The target is a hydrolase with the sequence MDTQQALTTEQLELLIIIDEIETFDRVHPDNMPAGGIKEILNNNGIMSPEDFSRIANVLGYYGYIHNGDELTVDGKQYIELFKEYLKQKSEDIKIERVSFSLLNIEKLNLTLFDSLGKISFLENIGEISSLIKDVAQAIKRAKHK

The starting binder is a 75-residue minibinder: GREELREFRRLFREFLREFRELFRDEEEEFFEKLRGKSPQEQMYDQFANFSDRYVPFLIFLAIFFIVLALQRKSS

Here is the predicted structure of the unmutated complex.
Amino acid sequence: MDTQQALTTEQLELLIIIDEIETFDRVHPDNMPAGGIKEILNNNGIMSPEDFSRIANVLGYYGYIHNGDELTVDGKQYIELFKEYLKQKSEDIKIERVSFSLLNIEKLNLTLFDSLGKISFLENIGEISSLIKDVAQAIKRAKHK
Amino acid sequence: GREELREFRRLFREFLREFRELFRDEEEEFFEKLRGKSPQEQMYDQFANFSDRYVPFLIFLAIFFIVLALQRKSS
Repeated sequence: MDTQQALTTEQLELLIIIDEIETFDRVHPDNMPAGGIKEILNNNGIMSPEDFSRIANVLGYYGYIHNGDELTVDGKQYIELFKEYLKQKSEDIKIERVSFSLLNIEKLNLTLFDSLGKISFLENIGEISSLIKDVAQAIKRAKHK
Repeated sequence: GREELREFRRLFREFLREFRELFRDEEEEFFEKLRGKSPQEQMYDQFANFSDRYVPFLIFLAIFFIVLALQRKSS
């Protein structure tokens, strides 16, 4: 199947967010609040319901989600195509303001998921807060190029 | 403790603000430059554009799931 459609940044972001929420729900269901993905994103200030519906309608039209918020096989394949692109580029990816490899960030995400599921989060909250501060500072520096 | 959690939520809101500003200005002009390219070329150009910002996006997702877990534990 050739589903090579360029997505806007917000369309690609929402597609990946849906995939990550589905994964989190599968791995750590006790940590999921009630409600659908649209409500979860709105309640946390991430995306308004209007923006969610607008972006999700396009993703649905392209066949990457169905029922408003569930990944299709094509949607998962699109994300894997992006991840394959990243793997091919990973030796050459340079983040001049933030010096992280993609592999280290993915390991951090998996560690956080595992920690949340094993009720070990509080042992890491200080280190996680420090990482957030470092990233926020790096973003500010990038804005001042 | 409770003070640490309050500071964490403040950092999360500040991070959301900075993250949104990082991506706001350039998307429409980027897609204008794609005009005349094949769909496959357009897709990989967007992958390249998004890949420069994917690390902050992953960190945002990790922070978001931490917020979800804290909301469940503290409720």

The site is mostly helical. The binder's second helix runs from target Y78, F82 and Y85, past L12, I16 and I17, to F24 and I40, while its first helix meets target I132 and I139. All structures and effects below come from prediction, and none from binding measurements. Each candidate is built on the baseline, the best design so far.

The first candidate is Y44->W + F47->W + S51->D. Binder Y44 rests on target Y85, F47 nestles among target Y78, L81, F82 and Y85, and S51 hydrogen-bonds to target K89. The binder's predicted hold loosens sharply. No reliable pose emerges; the larger rings may crowd this aromatic patch.

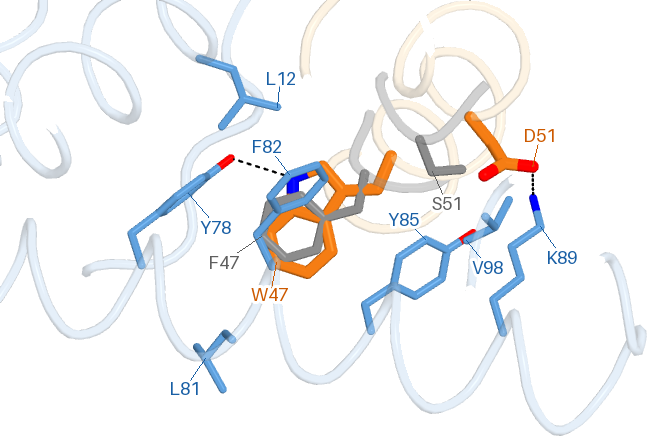
F47->W and S51->D beside target Y78, F82, Y85 and K89, with old side chains gray, new ones orange and target residues blue. Here and below, any dashes link polar atoms that lie close in one sampled model; the text follows the consensus of the predictions, so the two can differ.

Y44->K + F60->Q + L61->I alters residues touching target Y85, I46 and E20, respectively. Predicted binding is greatly reduced. The binder cannot be placed confidently, perhaps because two aromatic contacts are surrendered together.

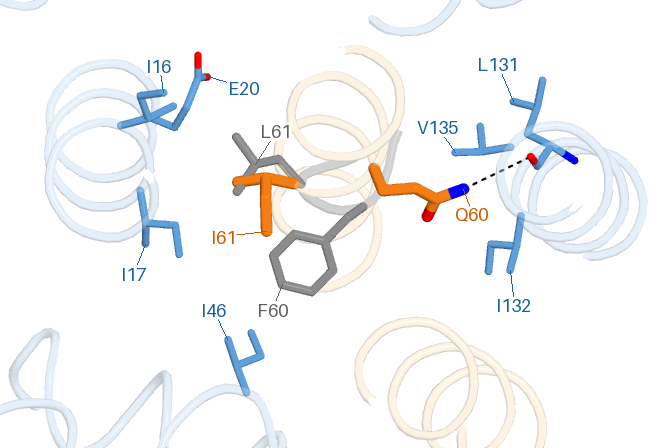
L61->I and F60->Q with target I17, E20 and I46.

Q42->F replaces a glutamine that only grazes target A6. The modelled binder appears to fall far short of the baseline. It has no dependable pose, which so marginal a contact does not explain.

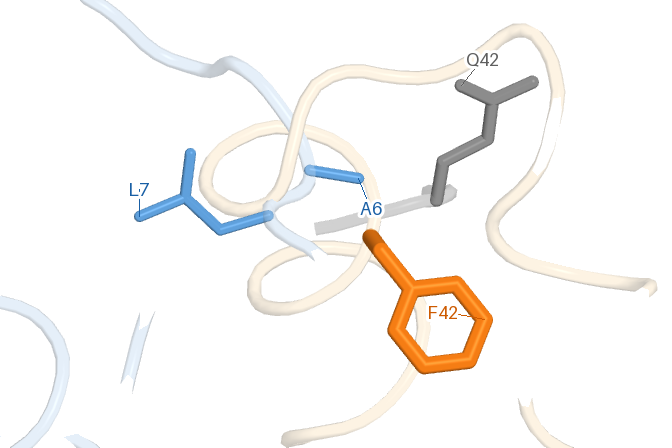
Q42->F, overlaid on the earlier design's pose, near target A6 and L7.

In F15->Q + L58->N + I66->V, binder F15 contacts target V135 and I139, L58 meets target I105, and I66 meets target L112, F121 and I128. Predicted affinity stays about level, and the baseline is retained. Q15 moves to target I132, N58 keeps I105, and V66 loses only I128, suggesting tolerance along this flank.

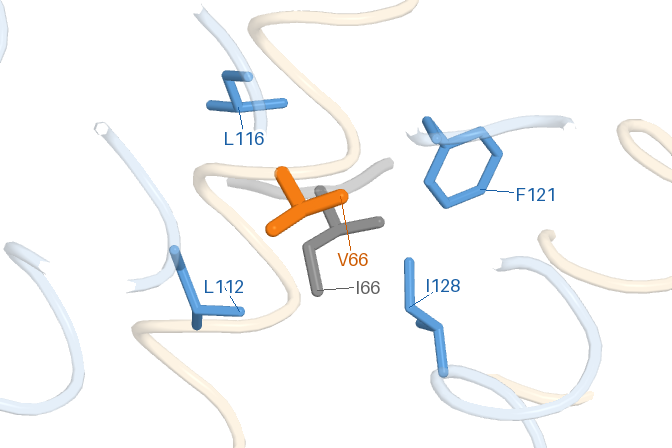
I66->V with target L112, F121 and I128.

F57->Q removes a ring lying across target E13, I16 and I17. In this model, the binder is left worse at binding. Glutamine merely brushes target E13, so the two isoleucines probably need a nonpolar partner.

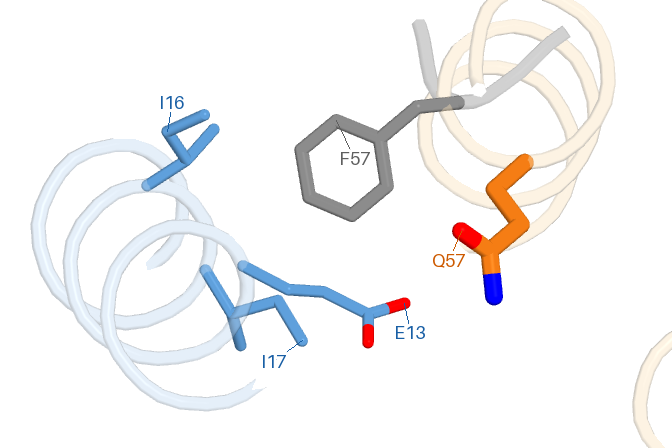
F57->Q with target E13, I16 and I17.

E18->Y + Q40->L + S51->M changes a salt bridge to target K143, a faint contact with target Q4 and the hydrogen bond to target K89. One would expect this variant to bind far more weakly. It adopts a different pose, with Y18 on target L108 and neither L40 nor M51 steadily engaged. Lost polar contacts may have helped position the binder.

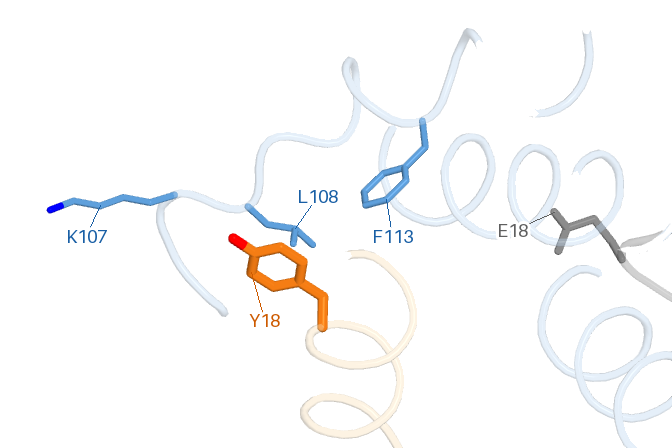
E18->Y, with the old binder overlaid on the new pose, near target K107, L108 and F113.

F31->R + Y44->K + L68->F replaces residues resting on target L7 and T8, on Y85, and on P33, respectively. The computed hold loosens. F68 adds target F24, M32 and I40, but R31 and K44 find no lasting partners. The lost aromatic packing plausibly outweighs the gain.

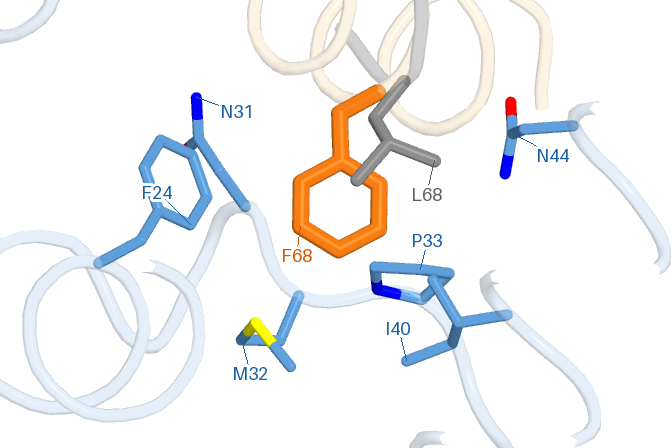
L68->F among target F24, M32, P33 and I40.

In F23->Y + F50->R + F57->L, binder F23 skims target T9 and E13, F50 sits against target T9, L12, E13 and F82, and F57 covers target E13, I16 and I17. Predicted binding drops steeply. No trustworthy pose remains. A charge forced against target L12 and F82 is a plausible cause, though not isolated.

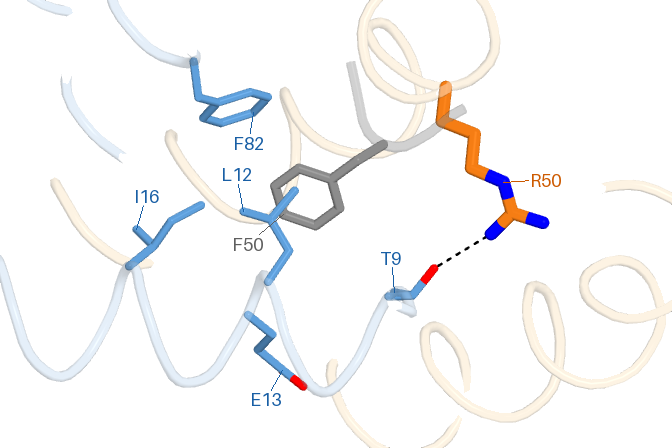
F50->R with target T9, L12, E13 and F82.

F23->K alone changes the ring that skims target T9 and E13. The binder is predicted to outbind the baseline, and the mutation is carried forward. K23 makes no steady contact, but binder R53 now meets target T9 and forms a salt bridge with E13, while binder F12 reaches target I46. The benefit seems indirect, perhaps from making room for R53.

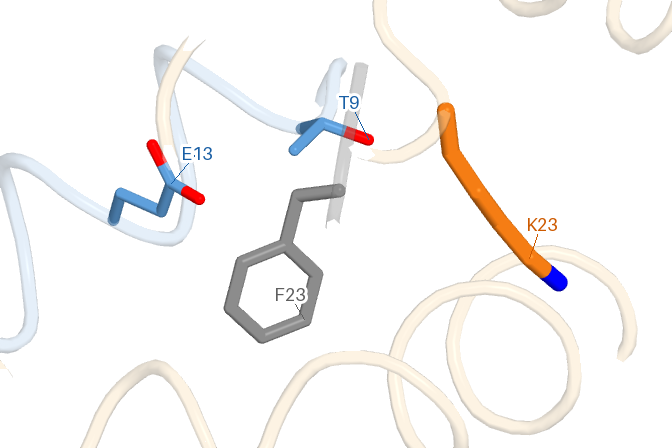
F23->K near target T9 and E13.

F19->M + L22->F + L58->Q involves a ring on target E13 and two leucines that lack stable target contacts in this baseline. Predicted affinity rises, and all three mutations are kept. M19 largely releases target E13, F22 meets target T9, and Q58 touches target I105 and hydrogen-bonds to N109. Either newly engaged residue could be responsible.

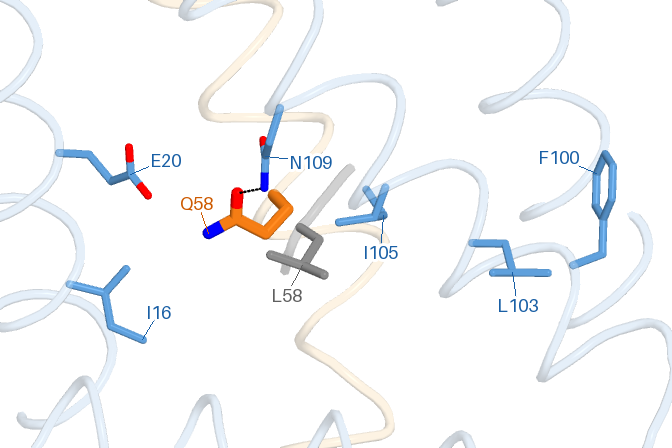
L58->Q with target E20, I105 and N109.

In F50->I + L68->Y + A69->Q, binder F50 spans target T9, L12, E13, I16 and F82, L68 touches target P33, and A69 touches target N31 and F121. In this model, the mutations leave a poorer binder. The pose shifts, Y68 meets target F24, I40 and D25, and Q69 meets L112. I50 loses target E13 and I16, suggesting that it underfills the phenylalanine's space.

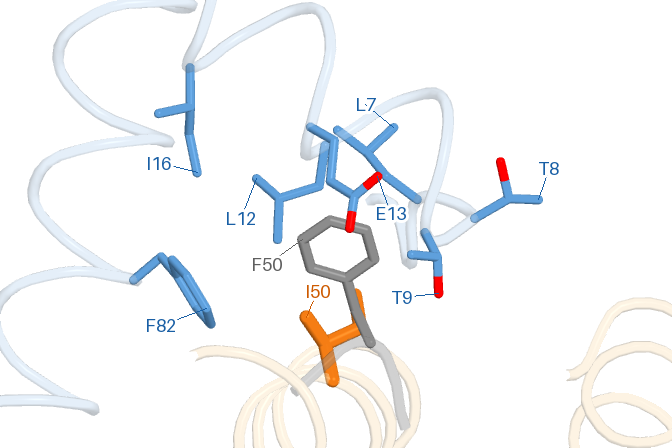
F50->I with target L12, E13, I16 and F82.

F12->Y + F22->Y + F65->Y adds hydroxyls to rings contacting target I46, target T9, and target E20, I21 and F24, respectively. One would expect weaker binding than the baseline's. Y12 keeps only glancing contacts, Y22 moves to target I139, A142 and K143, and Y65 hydrogen-bonds to target E20 but leaves I21. The new hydrogen bonding apparently does not repay the disturbed packing.

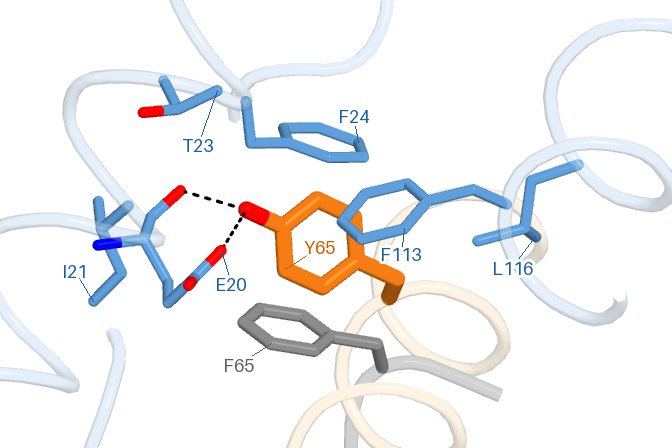
F65->Y with target E20, I21, F24 and F113.

In F47->W + D52->E + F65->L, binder F47 occupies the patch around target F82, D52 grazes target K89, and F65 lies on target E20, I21 and F24. The predicted hold loosens greatly. W47 keeps its neighbors and hydrogen-bonds to target Y78, while E52 forms a salt bridge with target R97. L65 retains target F24 and adds L112 but loses E20 and I21. That loss, or crowding by tryptophan, may be the cost.

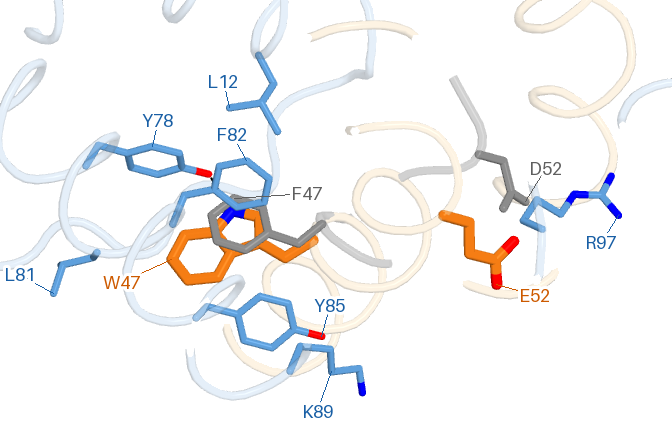
F47->W and D52->E with target Y78, F82, Y85 and R97.

F15->M + F50->V + F57->N removes a ring from target A136 and both rings bordering target E13 and I16. Computed binding is much reduced. M15 finds target I132 and V135, and N57 hydrogen-bonds to target E13, but neither V50 nor N57 reaches I16. Uncovering this hydrophobic surface is the likely penalty.

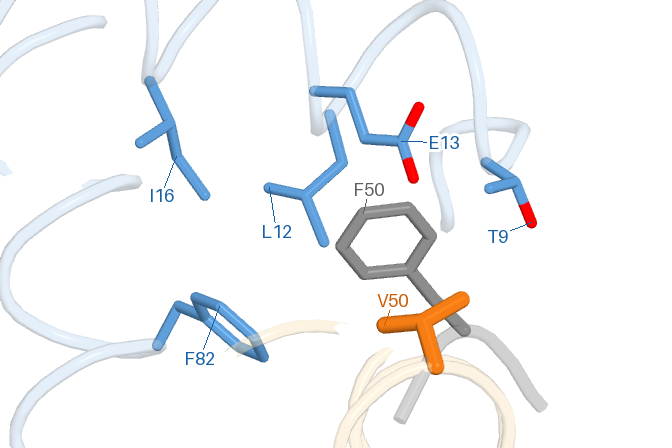
F50->V with target L12, E13, I16 and F82.

In E18->D + F57->L + A62->T, binder E18 pairs with target K143, F57 covers target E13, I16 and I17, and A62 touches target L108. The modelled binder appears to outbind the baseline and replaces it. D18 disengages and T62 only brushes target I105 and N109, while L57 preserves the ring's contacts. The pose shifts, giving binder R9 and R13 hydrogen bonds to target N44 and the G45 backbone. These may offset salt bridges lost at target K133, K140 and K143, although no single mutation can be credited.

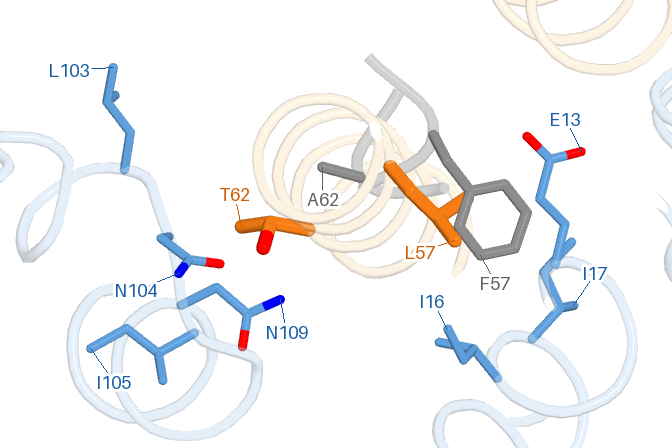
F57->L and A62->T with target E13, I16, I17, I105 and N109.

L57->R changes the leucine now covering target E13, I16 and I17. Predicted affinity falls sharply. Arginine forms a salt bridge with target E13 but abandons both isoleucines, and the pose shifts. As with glutamine and asparagine here, a polar contact seems a poor substitute for hydrophobic cover.

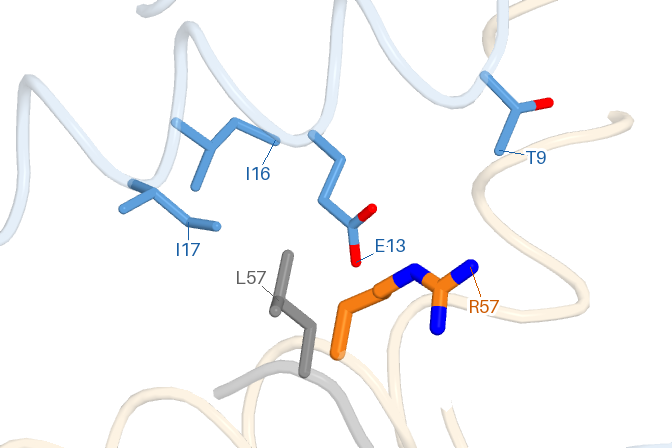
L57->R with target E13, I16 and I17.

The best design overall carries E18->D + F19->M + L22->F + F23->K + F57->L + L58->Q + A62->T. It has a confidently modelled interface and is predicted to bind far better than the starting binder: GREELREFRRLFREFLRDMREFKRDEEEEFFEKLRGKSPQEQMYDQFANFSDRYVPLQIFLTIFFIVLALQRKSS

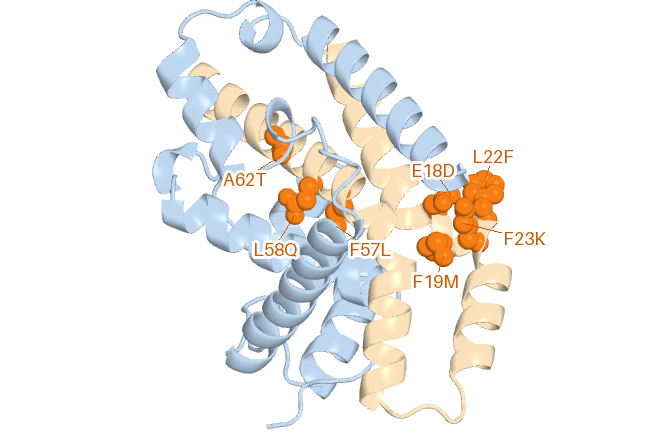
The final complex, with the target pale blue, the binder pale orange and side chains that differ from the start as orange spheres.

For this target, the predictions favor a hydrophobic face along the binder's second helix. The clearest requirement is a nonpolar side chain, leucine or phenylalanine, at binder position 57 over target I16 and I17. They also favor retaining binder F50 against target L12, I16 and F82, Y44 and F47 at the patch around target Y85, and F65 on target I21 and F24, although these were only changed in combination. Binder F64, on target I40, L41 and I46, extends this face but is untested.

Polar residues appear to suit the margins: lysine at binder position 23, R53 pairing with target E13, Q58 hydrogen-bonding to target E20 in the final pose, and R9 and R13 beside target N44 and G45. The predictions argue against phenylalanine at binder position 42 and, less directly, tryptophan at 47 or smaller or charged residues at 50. Above all, they disfavor trading central hydrophobic packing for a hydrogen bond or salt bridge.